# Nanobody substitutions against a Brassica zinc-binding domain protein

The target is a reverse transcriptase zinc-binding domain-containing protein from Brassica, possibly just one domain of it.

Target sequence: MLLNRSPTRDRLLSWGLQTDPLCLLCNRENESRNHLFFSCTYSASVWNHFSIGLGINSPSASWDDVAHSLLSQSGSRHRNYLSIVTWQATIYDLWWERNDRLHRGNHRSPDLTIKKISSTIKNRISALTPENNPLASELIQLWFSLFPA

Starting nanobody, numbered sequentially along the chain: QVQLVESGGSLVQPGGSLRLSCAASGRFNDDYDMGWFRQAPGKEREFVAAIVWLLDITNYADSAKGRFTLSRDNTKNTVYLQMNSLKPDDTAVYYCAALFLGGDITKASEVDYWGQGTQVTVSS

Folding the sequences together gives this model.
Amino acid sequence: MLLNRSPTRDRLLSWGLQTDPLCLLCNRENESRNHLFFSCTYSASVWNHFSIGLGINSPSASWDDVAHSLLSQSGSRHRNYLSIVTWQATIYDLWWERNDRLHRGNHRSPDLTIKKISSTIKNRISALTPENNPLASELIQLWFSLFPA
Amino acid sequence: QVQLVESGGSLVQPGGSLRLSCAASGRFNDDYDMGWFRQAPGKEREFVAAIVWLLDITNYADSAKGRFTLSRDNTKNTVYLQMNSLKPDDTAVYYCAALFLGGDITKASEVDYWGQGTQVTVSS
């Protein structure tokens, strides 16, 4: 799975061991895990699109607080599923965009990143079957109700 | 469709250490969370620790914090529970659990798959 094979998890676990350069996504503040994923204007515009649609309240700009919020949601299992996989896909694609800028000089707009994340989620939930996930039949309908077209 | 096989339960002295393993097979993937519950004689099955597989995030019951460490081997679909500073109160059958992503792994009633259990006995 694309979401399982990201080097992002290993890098994120080691983040506090190095001095980081200026953020490649916004060019305004030094890179840190909390900045790259939460306070950066590029990243905030991407995540706000999904968090608003999913009804996620995320008042803190800290990694641990968002992770805790995702794990303690009181919504339906379907909405909780979508929130978790969308968060993971967002982290992966923000890290991918940061690395693509660093190594190849390519740039995607936040709107294109949102479209890529949306496609990733739709592909993931369309591949589910009732034999491998009891939520399979309702997830795609829920996604389109929250994120039309 | 998911099978869970625990191993590693044994008799150990107070203060000792033990490592439990749970290997998942069948249609296991990153749509599941995995964790451990335990059941002492005469008590309800209680949450010990869990990992959200997709995010690699662990959660611990208060009784486990500081003494138990949950880890995984993603290539083997296996979780490990390292138990240190064991006490007689830790005596229980330990059950591996799997739950489809989106549910509350800390609630036994929401667990989708259980292993057969492995006995841990802490005694002099």

All structures here are computer models, and the effects on binding are predicted from them rather than measured.

1. D31W, in the binder's CDR1, is computed to be strongly unfavorable. The aspartate forms a salt bridge with target R124, rests against target Y81 and hydrogen-bonds to Y81 and N133. With tryptophan, the model finds no reliable binding position. A bulky, uncharged ring probably suits this polar site poorly.

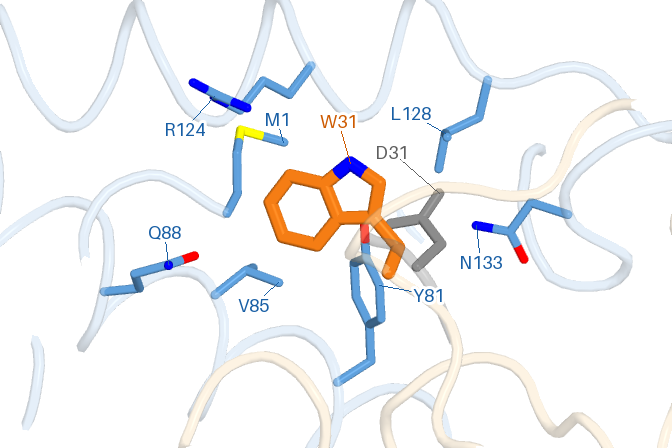
D31W near target Y81, R124 and N133, with the old side chain gray, the new one orange and target residues blue. These views use one predicted model apiece and draw its polar contacts as dashes; some don't hold up in repeat predictions, and the text doesn't count them.

2. With D30N and L54F together, the modelled interface deteriorates. Binder D30 touches target N4 and pairs with R124, while neutral asparagine holds no lasting contact. In CDR2, L54 lies against target V85 and Q88, but phenylalanine meets L70, I84 and W87 as the nanobody moves. Either substitution could be responsible.

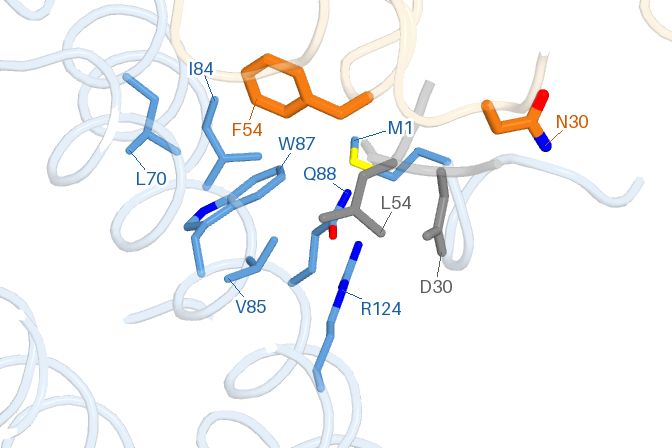
L54F and D30N, with target residues including I84, W87 and R124.

3. D31L makes the nanobody less likely to bind, by the model. Leucine still lies against target R124, but the salt bridge and the hydrogen bonds to Y81 and N133 disappear. Since leucine is much closer to aspartate's size than tryptophan is, the result suggests that the carboxylate itself matters.

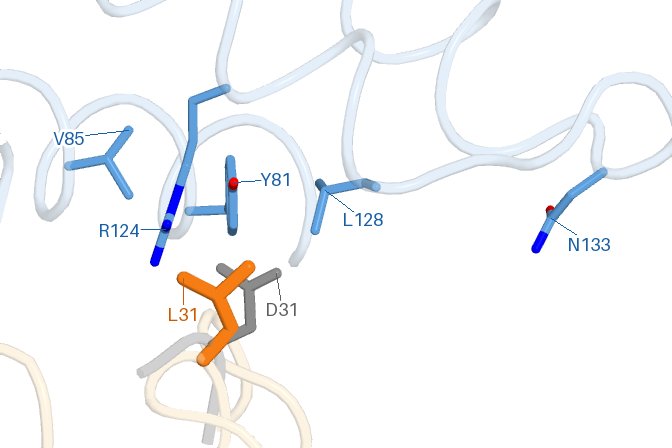
D31L beside target Y81, R124 and N133.

4. The CDR3 pair F100D and D112N is computed to be very unfavorable. Binder F100 sits against target N132, N133 and P134 and makes a backbone hydrogen bond to R77, which also pairs with binder D112. The variant has no dependable pose, so the effects of removing the ring and moving the charge cannot be separated.

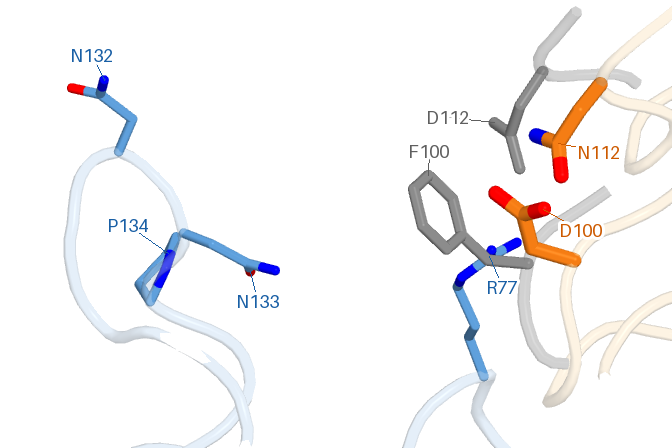
F100D and D112N, with target R77, N132, N133 and P134.

5. When L54A is combined with F100W, the modelled interface deteriorates. Tryptophan keeps the phenylalanine's contacts, while alanine only grazes target I84, W87 and Q88. Binder R27 gains a salt bridge to target E131, but binder D30 loses its bridge to R124. The thinner packing at 54 is a plausible cause, though neither substitution is isolated.

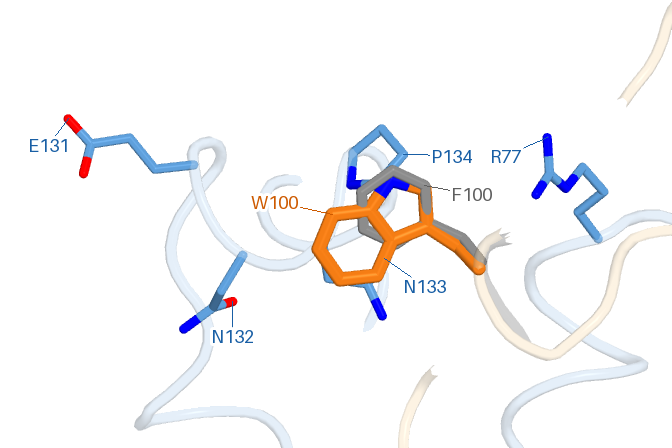
F100W next to target R77 and residues E131 to P134.

6. L54G is computed to be unfavorable. Glycine makes a backbone hydrogen bond to target Q88, but leucine's packing against V85 and Q88 is gone, as is the bridge from binder D30 to target R124. The hydrogen bond apparently cannot replace a side chain that covers this helix surface.

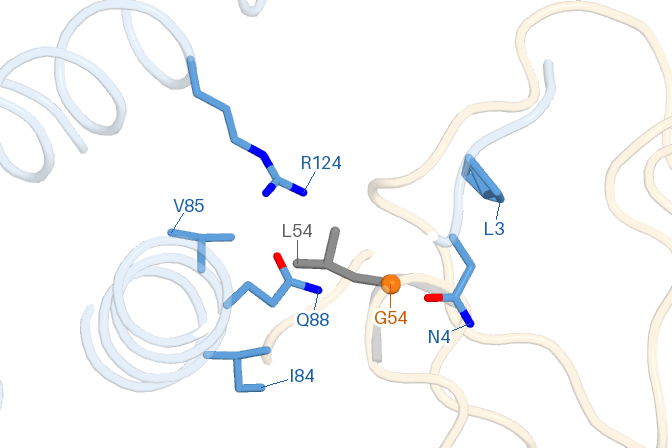
L54G near target I84, V85 and Q88.

7. With L101F in CDR3, the nanobody is much less likely to bind, by the model. The leucine nestles against target Y81 and I84, and the variant cannot be placed with any certainty. Both side chains are hydrophobic, so the larger, flatter ring may simply not fit.

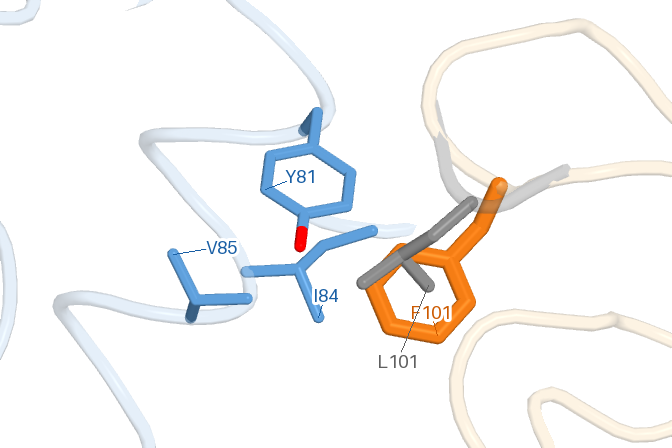
L101F beside target Y81, I84 and V85.

8. Pairing L55G with L99F is computed to be unfavorable. Binder L55 covers target I84, W87 and Q88, whereas glycine merely skims R9. Binder L99 brushes target R77, and phenylalanine finds no consistent partner. The bridge from binder D30 to target R124 also goes. Uncovering the hydrophobic patch may be the main cost, but the substitutions are tested only together.

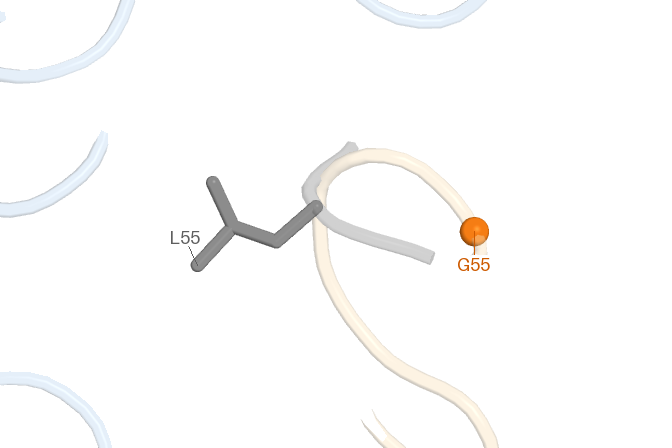
L55G, with the old binder laid onto the new pose and no target residue close enough to draw.

9. The modelled interface deteriorates with L54V. Valine keeps contact with target Q88 but not V85, and binder D30 again loses its bridge to target R124. Hydrophobicity alone seems insufficient here, perhaps because the shorter, beta-branched side chain lacks leucine's reach.

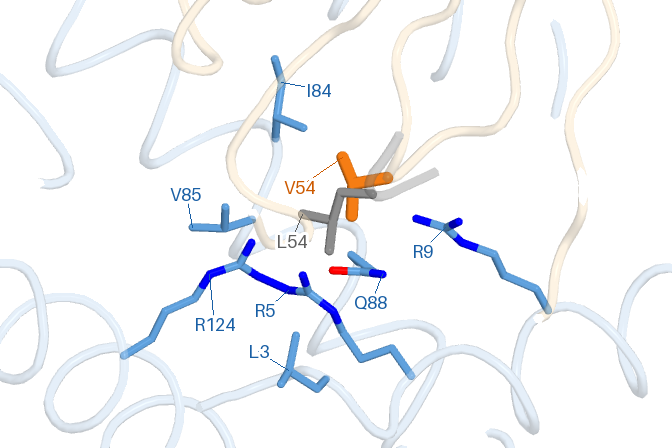
L54V with target residues including V85, Q88 and R124.

10. L54D is computed to be highly unfavorable. Leucine's contacts with target V85 and Q88 give way to a complex the model cannot settle. Placing a carboxylate against valine would probably strip it of water without supplying a compensating charge.

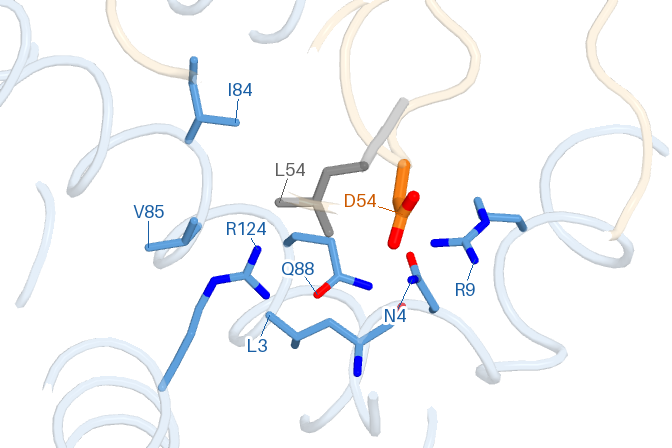
L54D laid onto the earlier design's pose, near target I84, V85 and Q88.

11. F100T leaves the modelled interface about as good as before. Threonine hydrogen-bonds to target R77 and touches P134, but gives up the ring's contacts with N132 and N133. An aromatic side chain therefore seems dispensable in this pose. The starting sequence remains the working design.

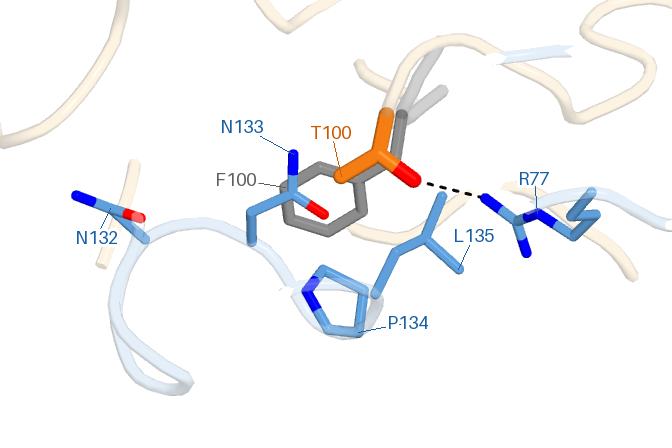
F100T near target R77, N132, N133 and P134.

12. G102L leaves the nanobody far less likely to bind, by the model. Glycine's backbone hydrogen-bonds to target N80, and with leucine no trustworthy pose emerges. The CDR3 loop, as it sits here, may lack room for the side chain or rely on glycine's flexibility.

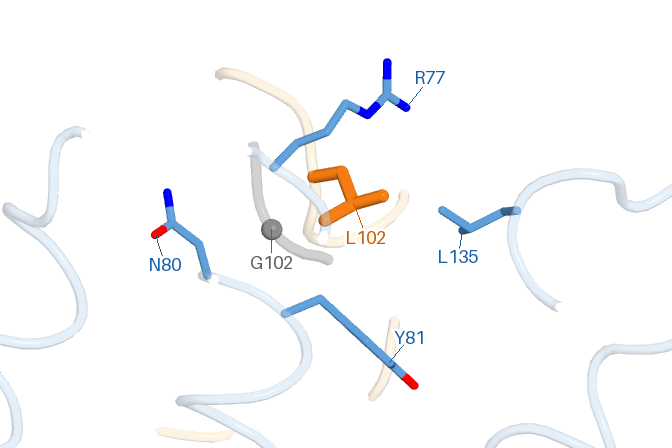
G102L among target R77, N80, Y81 and L135.

13. D104F, also in CDR3, is computed to be favorable. The aspartate has no persistent partner, and phenylalanine lightly touches target Q73 and N80. Binder R27 gains a salt bridge to target E131, and binder F100 trades target N133 and P134 for L135, although binder V52 leaves target L71. The ring's own contacts are faint, so the benefit may come from these readjustments. This variant becomes the working design.

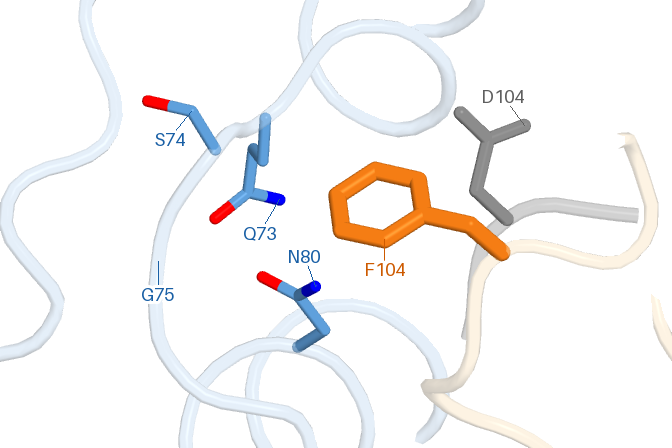
D104F beside target Q73, S74, G75 and N80.

14. Adding G102Y makes the modelled interface deteriorate. In the working design, glycine only brushes target R77, N80, Y81 and I84, and tyrosine does the same. The contacts do not explain the decline, though the ring adds bulk without gaining firm packing.

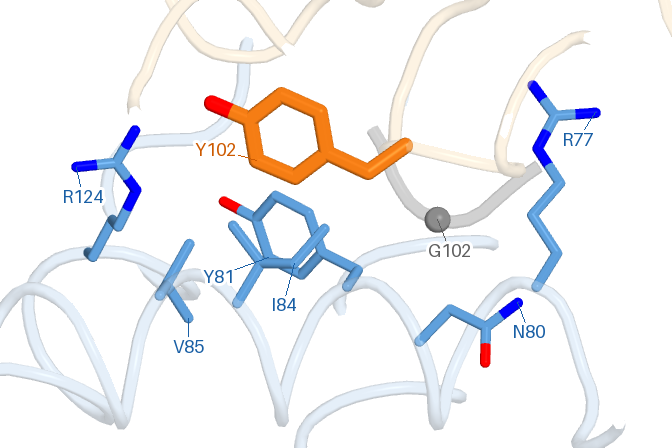
G102Y near target R77, N80, Y81 and I84.

15. D31R is computed to be severely unfavorable. Aspartate still hydrogen-bonds to target Y81 and pairs with R124, while the arginine variant has no credible placement. Setting a positive charge opposite R124 probably turns attraction into repulsion. Like tryptophan and leucine, arginine cannot supply the negative charge this site appears to prefer.

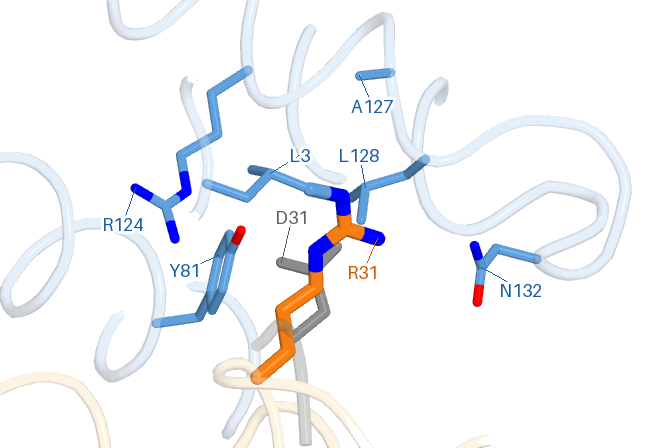
D31R with target residues including Y81 and R124.

16. With L54F alone on the working design, the modelled interface deteriorates sharply. Leucine now touches target I84, V85 and Q88, and phenylalanine yields no well-defined complex. Together with the smaller and charged replacements, this suggests a site that is particular about both shape and hydrophobicity.

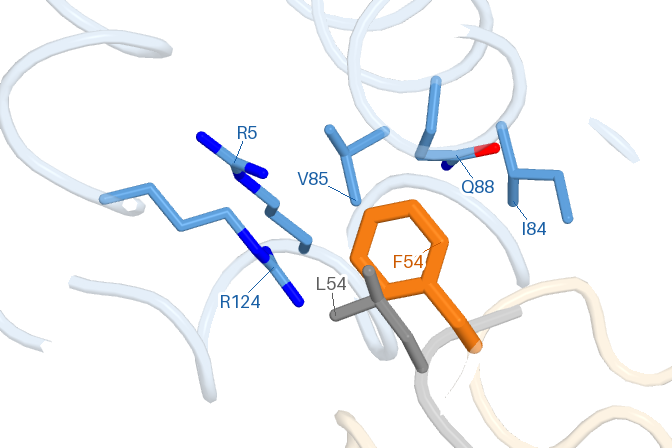
L54F next to target I84, V85 and Q88.

17. D33E and G102Y together make the nanobody more likely to bind, by the model. The binder repositions, and tyrosine sits firmly against target R77, Y81 and L135, where glycine offered only light contact. Binder V52 and L55 meet target L71, and binder R27 reaches T129, while the bonds from binder F100 and D112 to target R77 are lost. Neither aspartate nor glutamate at CDR1 position 33 holds onto the target. Since G102Y alone was unfavorable, E33 may indirectly permit a pose that accommodates the ring, though it is never tested alone. Both substitutions enter the working design.

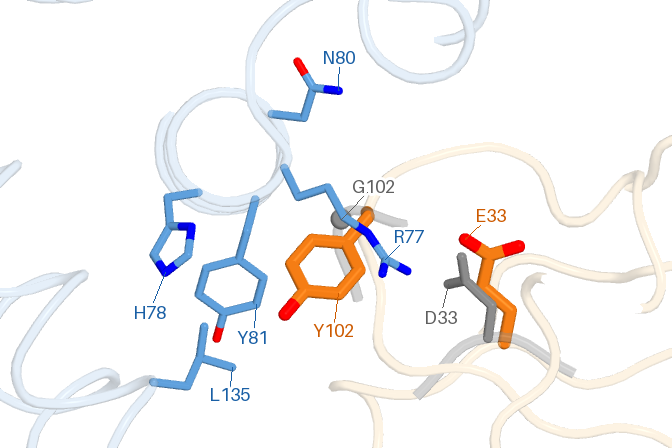
G102Y and D33E, with target R77, H78, N80, Y81 and L135.

18. The modelled interface improves with L99A. Leucine only skims target R77, and alanine makes no lasting contact. Binder R27 also lets go of target P130, and binder F100 of N132. These contacts do not account for the gain, though a smaller side chain might let CDR3 settle more comfortably. The substitution is kept.

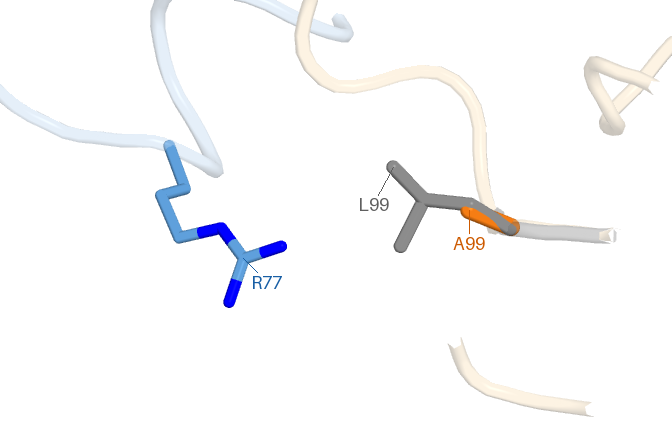
L99A near target R77.

The best design overall carries D33E, L99A, G102Y and D104F. Its interface is modelled with confidence, and it is predicted to be far more likely to bind than the starting nanobody.

Final sequence: QVQLVESGGSLVQPGGSLRLSCAASGRFNDDYEMGWFRQAPGKEREFVAAIVWLLDITNYADSAKGRFTLSRDNTKNTVYLQMNSLKPDDTAVYYCAAAFLYGFITKASEVDYWGQGTQVTVSS

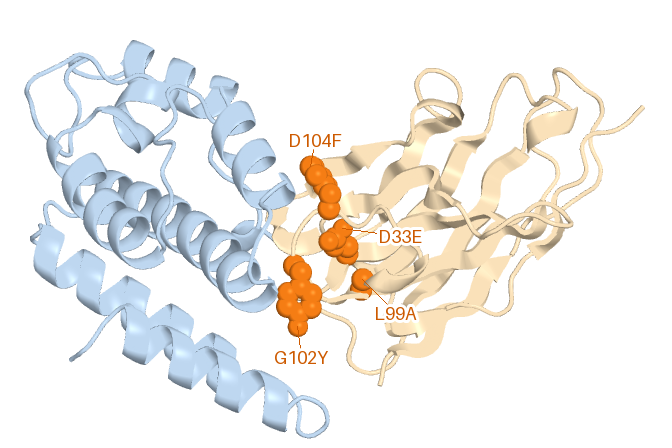
The whole final complex, with the target pale blue, the binder pale orange and side chains that differ from the start as orange spheres.

Against this target, the predictions favor hydrophobic coverage of the helices, with complementary charges alongside. In CDR1, binder D30 and D31 pair with target R124, D31 also hydrogen-bonds to target Y81, and binder R27 pairs with target E131. The evidence is firmest for aspartate at 31, where aromatic, aliphatic and positive replacements all fare worse.

In CDR2, the predictions favor leucine at 54, against target V85 and Q88, over every smaller, aromatic or acidic alternative tried. Binder L55 covers target L71, W87 and Q88, with binder V52 and I57 also meeting L71.

In CDR3, they favor leucine over phenylalanine at 101, against target I84, and a small side chain at 99. Binder F104 ends up against target H68 and L71, with a backbone hydrogen bond to L71. Binder F100 touches target Y81, L128 and L135, although threonine did about as well in the starting design. Tyrosine at 102, against target R77 and Y81, is favored only alongside E33. The models argue for avoiding bulk at 102 without that partner, an aromatic ring at 54 or 101, and the loss of the acid at 31.